# Side-chain requirements for a minibinder against an actinomycete RNA methyltransferase

A protein surface that mixes hydrocarbon with charge poses a chemical problem: a binder must cover the nonpolar groups closely without leaving polar ones cut off from both water and a partner. The site considered here, on an RNA methyltransferase from Actinomycetota, is of this kind. Its helices present small aliphatic side chains, aromatic rings and arginines, and the adjoining loops add leucines, acidic residues and backbone amides. The binder has 66 residues and meets the site with two helices. All structures and all reported effects come from computational prediction, not from measurement.

Target sequence: MGAGCSAVLITSLDNEKLKLVRKLQDRSWRDKLGLFVAEGEDLVQAALDAGVEPVELLVAGENVEPALLAEVSTLGHPPRVIGVFRRSDLPRPPVLPEVGLALWHVGDPGNIGTLVRAADAFGPAFIATSAGSADPTGPKALRASMGAIFRVPLVGFDEAPGRKVALVAHGGRHLEKSALSGPTTFVLGAEREGLPEDVLSSCDERVTISLAAEADSLNVGVAGAIALYELARQRTTTTS

Starting binder: MSDDDKRLAKKQFFILRLLQDQYRELRRRKRDGDDDDDDDDEEMEQLKRLIERFKERLRAEGYDVQ

Modelled complex:
């Protein structure tokens, strides 16, 4: 036996598990393989707490040299753990929550992660994304979600159920004065362009956040969170 | 205060923190010169007003917010 009794099993960047981690930084590989990467103890623990098991688990000093995790990481500081997960193991309940956000071409991964966090915080709620939206399982969106991705159901834009309520910057009914009852999906558009007319005309109603009355553009992450908050507020004050 | 009121208040503080984080990020970008100044100036001013309105709602509900 060598000087150390604990052997690190992975000592080369050529190892297939490390190659896989690097491939999964690209959305095309995530889509092709149905896999994604969570970096760091907090994200991996959030997956485990939600009962989502990794297909690969790389732990510095246990099965991989710490320097190799630093080499394949997207973080500024080397992670102690990297997990590879299946998208198909993420929450897919047979009946979606009654409340959710449907995101049309929301392109900033930070905004996607923020909206996933908001859905978790105001939950139970779901997130639906169009094909033109950023990948919720991408590295930046995943970090911005702070682990909420493992608790919030993700579906396609066209799978969102319930009454469709478009959030528009101007011209909608005041959200704060609208009585929204029953299953509700807020529909949010691209950060700069908003919702195209064909999507708007498919929605059941349009609302505007009156708290930002002078705002020409409210950040979509903030707008979605405020919509979920307002719905929660209404249902608390009216159910008594 | 009921338990439902306390849960709603926790959500209100979540929103306030989100607004403040966004404001801080825009201020960082402007300080560093990373983006379109006119759009950021407008968004920062909108966020500042919204932060104050949300603080006012929380204060009216009896919370101590700065």
């Amino acid at each position: 036996m060598g000087a150390g009794c604990s052997a690190v099993l992975i000592t080369s960047l050529d190892n297939e598990k490390l190659k896989l981690v690097r491939k999964l930084q690209d959305r095309s590989w995530r889509d092709k393989l149905g896999l994604f990467v969570a970096e760091g103890e907090d994200l991996v623990q959030a997956a485990l707490d939600a009962g989502v098991e990794p297909v690969e688990l790389l732990v510095a000093g246990e099965n991989v040299e710490p320097a190799l995790l630093a080499e394949v990481s997207t973080l500024g500081h080397p992670p102690r753990v990297i997990g590879v997960f299946r998208r198909s193991d993420l929450p897919r309940p047979p009946v979606l929550p009654e409340v959710g956000l449907a995101l049309w071409h929301v392109g900033d991964p930070g905004n996607i992660g923020t909206l996933v966090r908001a859905a978790d915080a105001f939950g139970p709620a779901f997130i639906a994304t169009s094909a033109g939206s950023a990948d919720p399982t991408g590295p930046k969106a995943l970090r911005a979600s702070m682990g909420a991705i493992f608790r919030v159901p993700l579906v396609g834009f066209d799978e969102a159920p319930g009454r469709k309520v478009a959030l528009v910057a101007h011209g909608g009914r005041h959200l704060e004065k609208s009585a929204l009852s029953g299953p509700t999906t807020f529909v949010l558009g691209a950060e700069r362009e908003g919702l195209p007319e064909d999507v708007l005309s498919s929605c059941d109603e349009r609302v505007t956040i009156s708290l930002a009355a002078e705002a020409d553009s409210l950040n979509v992450g903030v707008a979605g969170a405020i919509a979920l908050y307002e719905l929660a507020r209404q249902r608390t004050t009216t159910t008594s | 205060m009921s338990d439902d009121d306390k849960r709603l208040a926790k959500k209100q503080f979540f929103i306030l923190r989100l607004l403040q984080d966004q404001y801080r990020e825009l201020r960082r970008r402007k300080r560093d010169g990373d983006d379109d100044d006119d759009d950021d100036d407008e968004e920062m001013e909108q966020l500042k007003r919204l932060i104050e309105r949300f603080k006012e709602r929380l204060r009216a509900e009896g919370y101590d917010v700065q």

In the starting design, binder helix 1 lays Leu8, Phe14, Ile15, Leu18 and Leu19 against the target's helices, while helix 2 reaches the target loop around Leu211. Residues cited with numbers above 100 belong to the target, and the rest to the binder. Each mutant is made from, and compared with, the baseline, meaning the best design up to that point.

## The face of helix 1

L19Q reduces predicted target engagement relative to the baseline and is discarded. Binder Leu19, on helix 1, rests against target Val222, whereas the glutamine mutant cannot be placed on the target with confidence. A polar amide plausibly suits this aliphatic surface less well than leucine does.

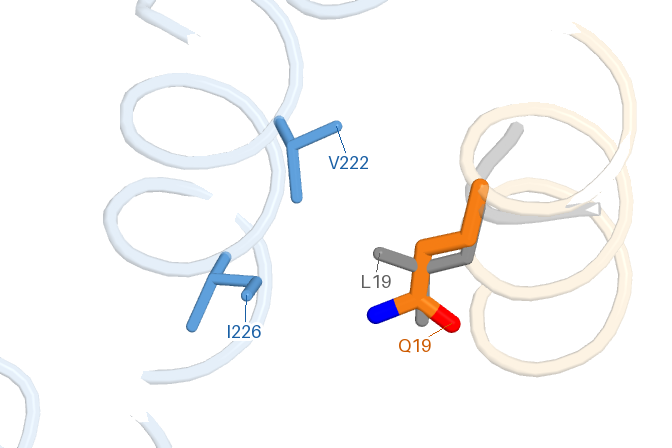
L19Q is shown near target Val222 and Ile226, with the old side chain in gray, the new one in orange and target residues in blue. Dashes in these pictures mark polar contacts in a single prediction; the text goes by what most predictions agree on, which may be fewer bonds.

With K11Y, predicted affinity improves, and this mutant becomes the baseline. Lys11 on helix 1 contacts only target Phe122. Tyrosine keeps that contact and extends to Ala121, Tyr229 and Ala232, so its broad ring probably fills a largely nonpolar space better than a flexible, charged chain. Elsewhere, binder Leu8 gains contact with Thr236, and Gln46 forms a hydrogen bond to the backbone of target Asp216.

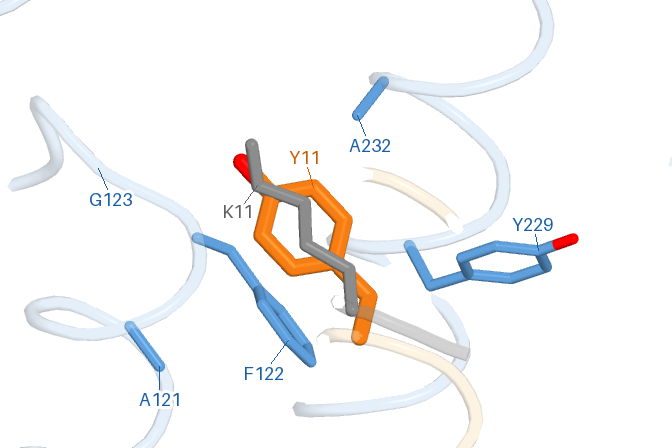
K11Y is shown with target Ala121, Phe122, Tyr229 and Ala232.

## Both helices along the target loop and around Val222

Together, Q22S and F54M push predicted binding downward, and neither is kept. Gln22 on helix 1 lies against target Asn219, but the shorter serine only grazes Asn219 and Val222. On helix 2, Phe54 contacts Leu211, while methionine finds no consistent partner. Leu8 also loses Tyr229, and the Gln46 hydrogen bond disappears. Either mutation, or both, could account for the decline.

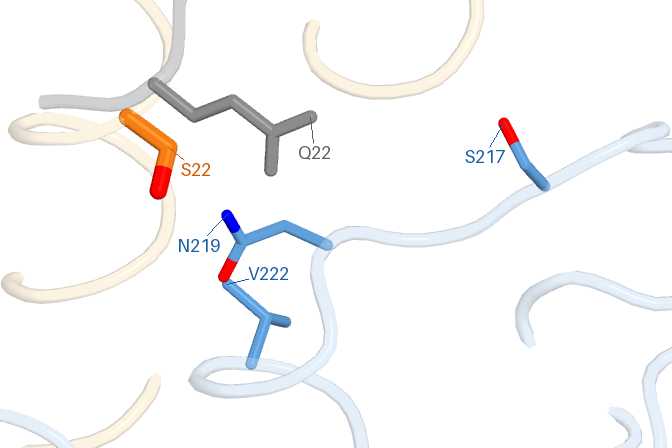
Q22S is shown beside target Ser217, Asn219 and Val222.

The E43Q mutant is expected to associate about as readily as the baseline, which stays in place. Glutamate and glutamine at this helix 2 position both merely brush target Ser217, so the negative charge appears to contribute little. The Gln46 hydrogen bond is lost again, here without evident cost.

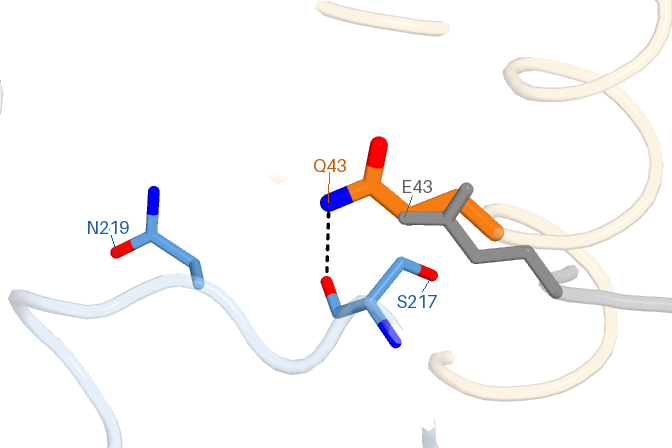
E43Q is shown near target Ser217 and Asn219.

In the L18R mutant, predicted engagement fades sharply, and the mutation is rejected. Leu18 on helix 1 sits against target Thr114 and Val222. Arginine gives up both contacts and brings its positive charge close to target Arg117. Lost nonpolar packing combined with repulsion is a likely explanation for so large a drop.

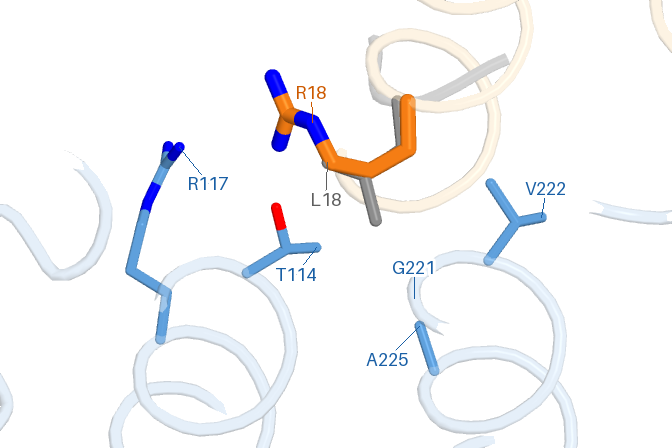
L18R is shown with target Thr114, Arg117 and Val222.

## Helix 2 opposite Leu211 and Glu214

The F54G mutant is predicted to bind about as well as the baseline and is not adopted. Glycine removes the ring that touches target Leu211. Binder Leu50 also loses Ala212, and the hydrogen bonds from Gln46 and Arg53 to the target backbone vanish. The contacts do not explain this tolerance, especially as glycine usually destabilizes helices, but the ring seems dispensable in this background.

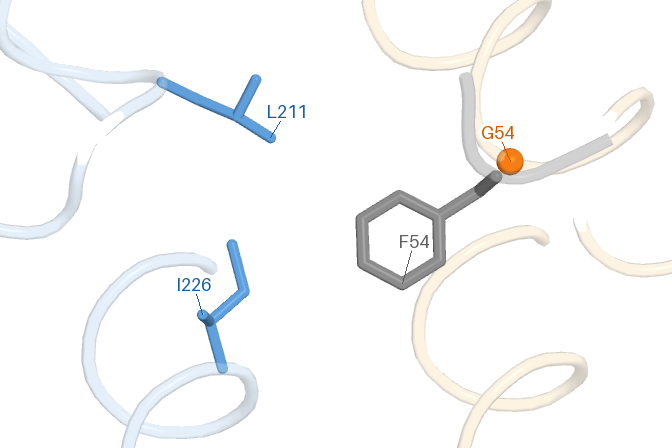
F54G is shown near target Leu211 and Ile226.

R53A leaves modelled target engagement comparable to that of the baseline, which is unchanged. Arg53 lies against target Leu211, donates a hydrogen bond to its backbone and forms a salt bridge with Glu214. Alanine keeps none of these, and both the Leu18 contact with Val222 and the Gln46 hydrogen bond are lost as well. Polar pairs often yield little net energy because water solvates the separated partners well, which may be the case here.

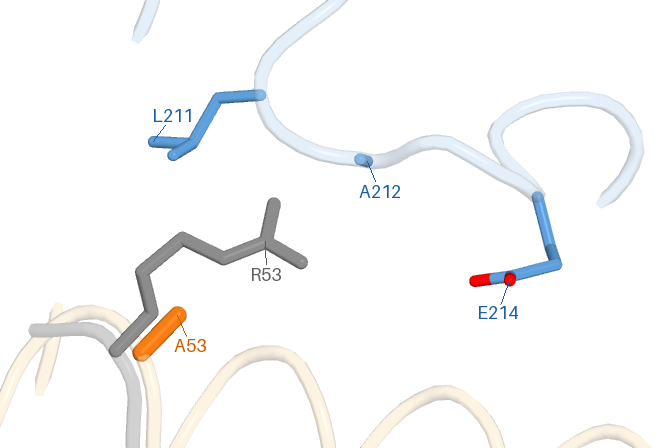
R53A is shown with target Leu211, Ala212 and Glu214.

With R49K, predicted affinity is retained, and the baseline stands. Both side chains make only glancing contact with target Glu214, and the loss of the Gln46 hydrogen bond again has no apparent consequence. Exchanging one positive residue for another at the margin of an interface changes little chemically.

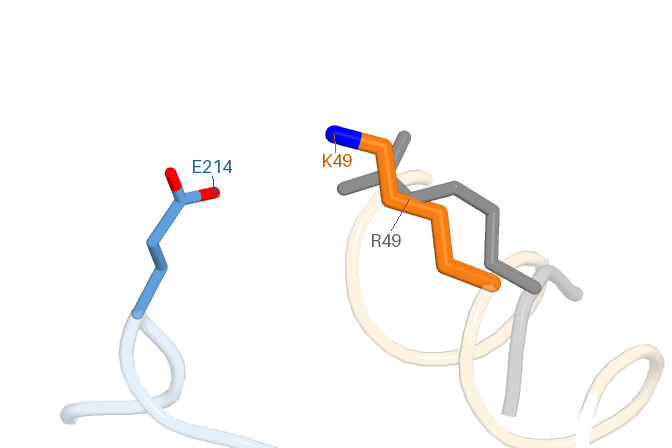
R49K is shown beside target Glu214.

## The nonpolar stripe of helix 1 and its neighbours

The combination of L19Y and E43K pushes predicted binding steeply downward and is discarded. In the baseline, Leu19 meets target Val222 and Glu43 skims Ser217, but the mutant has no reliable bound arrangement. Tyrosine may be too bulky at position 19, or the charge reversal at 43 may be harmful. The neutral E43Q result does not settle the matter, since removing a charge differs from reversing it.

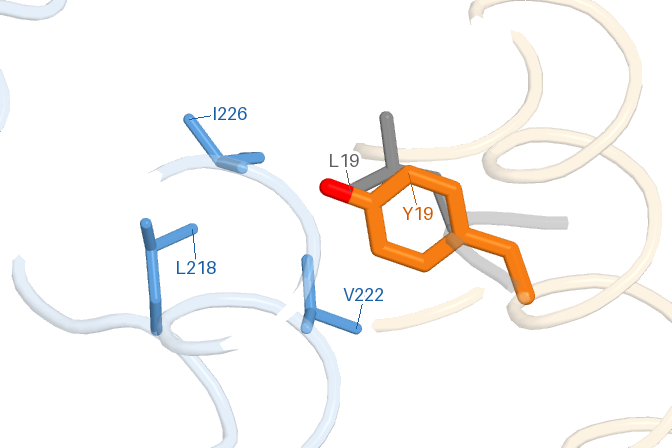
L19Y is shown with target Leu218, Val222 and Ile226.

The F14L mutant is expected to associate less readily than the baseline, so phenylalanine stays. The ring of binder Phe14 spreads across target Arg117, Ala118, Ala121 and Phe122. Leucine reaches only Ala121, and binder Leu18 loses Val222. Hydrophobicity alone thus appears insufficient: the small alanines probably leave a shallow surface that a wide, flat ring covers better than a branched chain.

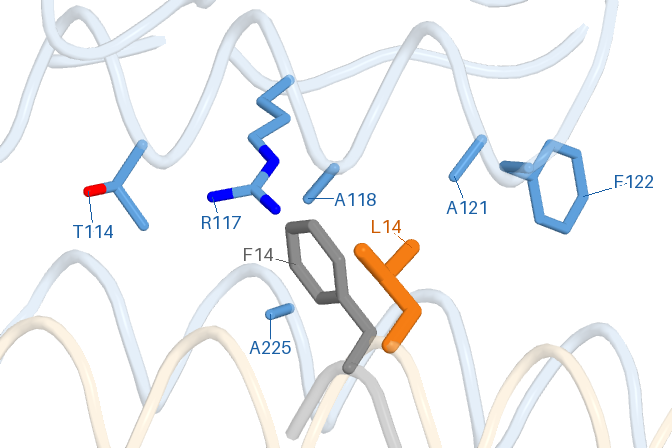
F14L is shown against target Arg117, Ala118, Ala121 and Phe122.

Modelled engagement fades in the mutant carrying L19V and F54H, which is set aside. Valine preserves the contact of Leu19 with target Val222, but histidine does not maintain that of Phe54 with Leu211. Along helix 2, Gln46 loses Ala215 and Asp216, and Leu50 loses Ala212. The tolerance of glycine at 54 casts some suspicion on valine, which is shorter than leucine and less favourable in a helix, although neither mutation is tested alone.

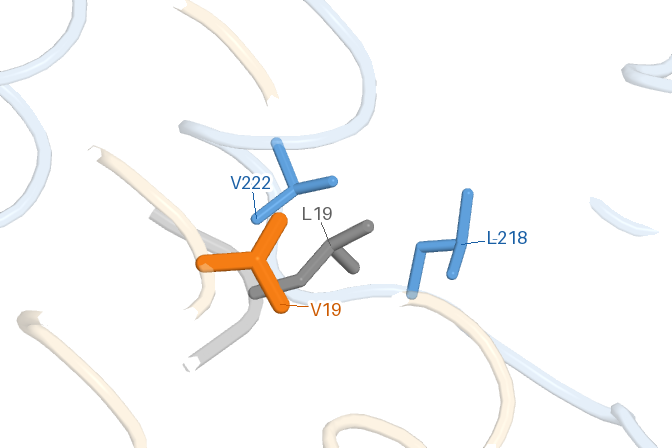
L19V is shown near target Leu218 and Val222.

The mutant with Q12W and F14Y is predicted to bind far worse and is rejected. In the baseline, Gln12 contacts target Tyr229 and Phe14 covers the patch around Ala118, while the mutant's placement is too uncertain to assign contacts. Tryptophan could crowd Tyr229, or the added hydroxyl at 14 could be buried without a partner. The pair does not distinguish these possibilities.

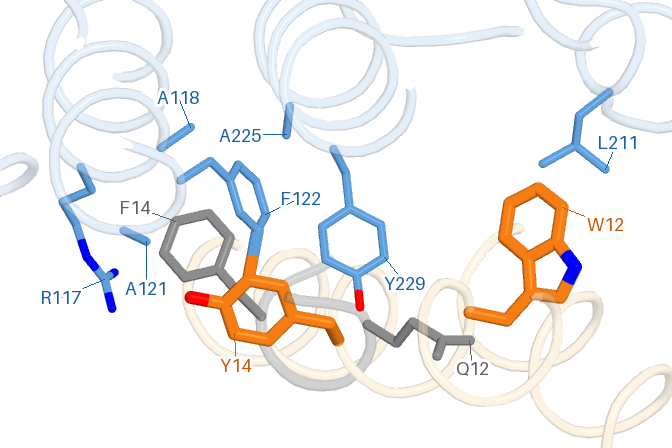
Q12W and F14Y are shown with target Arg117, Ala118, Ala121, Phe122 and Tyr229.

L8F combined with F14L greatly reduces predicted engagement, leaving the baseline as it is. Binder Leu8 fits among target Tyr229, Ala232, Arg233 and Thr236, and no dependable complex emerges once it and Phe14 are replaced. Because the loss exceeds that of F14L alone, phenylalanine at 8 appears to add a penalty in this background, perhaps through its bulk.

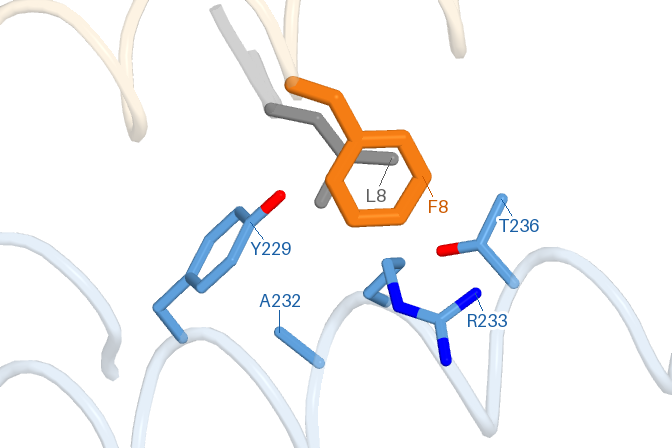
L8F is shown among target Tyr229, Ala232, Arg233 and Thr236.

## Tyr229 and the polar edges of the interface

With Q12E, predicted affinity improves, and the mutant becomes the baseline. Glutamate preserves the packing of binder Gln12 against target Tyr229 and adds a hydrogen bond to it, one that glutamine makes in the starting design but not in the K11Y baseline. A carboxylate of nearly the same size is plausibly the stronger acceptor for the phenolic hydroxyl. Binder Phe54 and Arg57 also engage Tyr229, through packing and a hydrogen bond respectively, while Leu8 loses Ala232 and Thr236 and Gln46 loses its hydrogen bond.

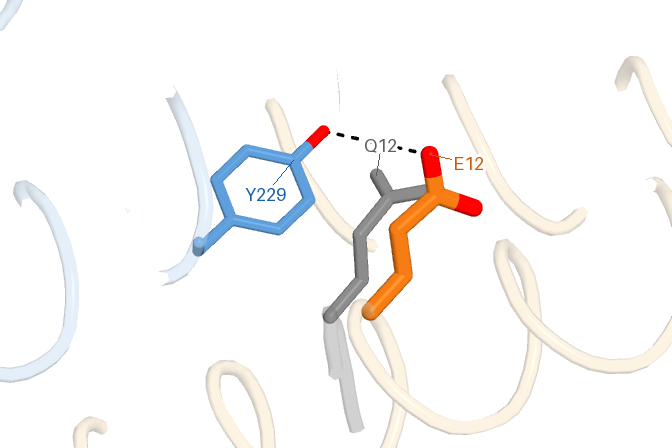
Q12E is shown beside target Tyr229.

D4T and E42K together push predicted binding upward, and both are carried forward. Near the start of helix 1, Asp4 touches target Thr236, whereas threonine forms a hydrogen bond to Ser240. Binder Leu8 gains Thr236 and Thr237, and Leu18 gains Ala225. Position 42 on helix 2 has no persistent target contact before or after, although Glu42 lies near the like-charged Asp216 in the starting design. Lysine might therefore help electrostatically, and the gain cannot be assigned to either mutation alone.

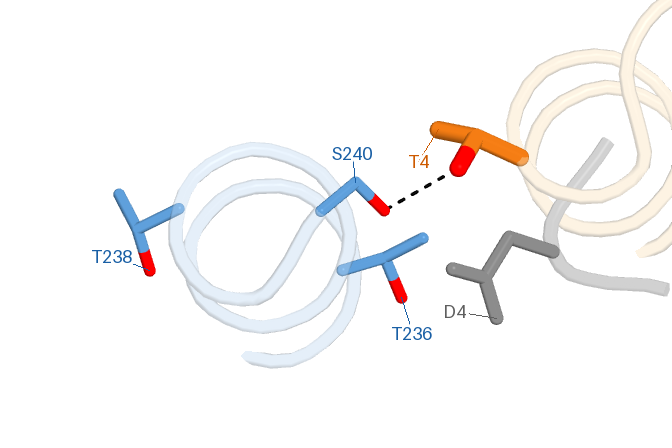
D4T is shown with target Thr236, Thr238 and Ser240.

The mutant with Q46A and R53L is expected to associate more readily and replaces the baseline. On helix 2, Gln46 only skirts the target loop from Ala215 to Leu218, while alanine settles against Glu214. Leucine at 53 keeps the packing against Leu211 without arginine's hydrogen bond, and Leu50 gains Leu218. Both new residues favour helices and may seat this one more comfortably, though their contributions are not separated. The contacts explain the gain only partly: Leu18 loses Ala225, Leu19 loses Val222, Asp21 loses a salt bridge to Arg117, and Arg57 approaches the like-charged Arg233.

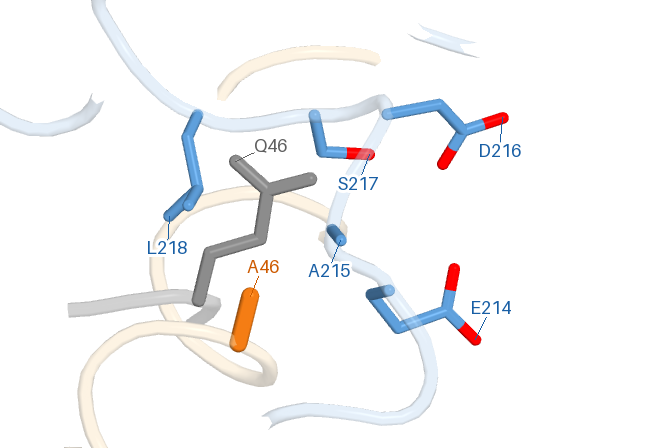
Q46A is shown along the target loop from Glu214 to Leu218.

## The interface as a whole

The best design carries D4T, K11Y, Q12E, E42K, Q46A and R53L. It is predicted to bind far better than the starting design, and its interface is modelled with confidence.

Final binder: MSDTDKRLAKYEFFILRLLQDQYRELRRRKRDGDDDDDDDDKEMEALKRLIELFKERLRAEGYDVQ

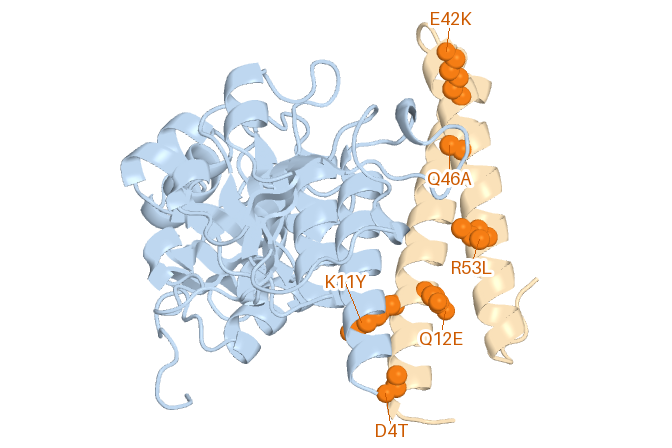
The final complex is shown with the target in pale blue, the binder in pale orange and side chains that differ from the start as orange spheres.

The predictions favour a largely nonpolar helix 1 face centred on target Phe122 and Tyr229. On the binder, this means tyrosine at 11 to span those rings, phenylalanine at 14 to cover the alanine patch, glutamate at 12 to accept a hydrogen bond from Tyr229, and leucines at 8, 18 and 19, although Leu19 no longer contacts Val222 in the final model. Ile15 and Leu50 pack broadly but are never varied, so their importance is inferred from structure alone.

Helix 2 appears more permissive. It tolerates the loss of the side chain at 53 or 54, and the predictions favour alanine at 46 together with leucine at 53, as well as lysine at 42 together with threonine at 4 on helix 1. They disfavour arginine at 18 beside target Arg117, a polar amide at 19 and leucine in place of the ring at 14. Large aromatic residues at 8, 12 and 19 also warrant caution, though that evidence comes only from double mutants.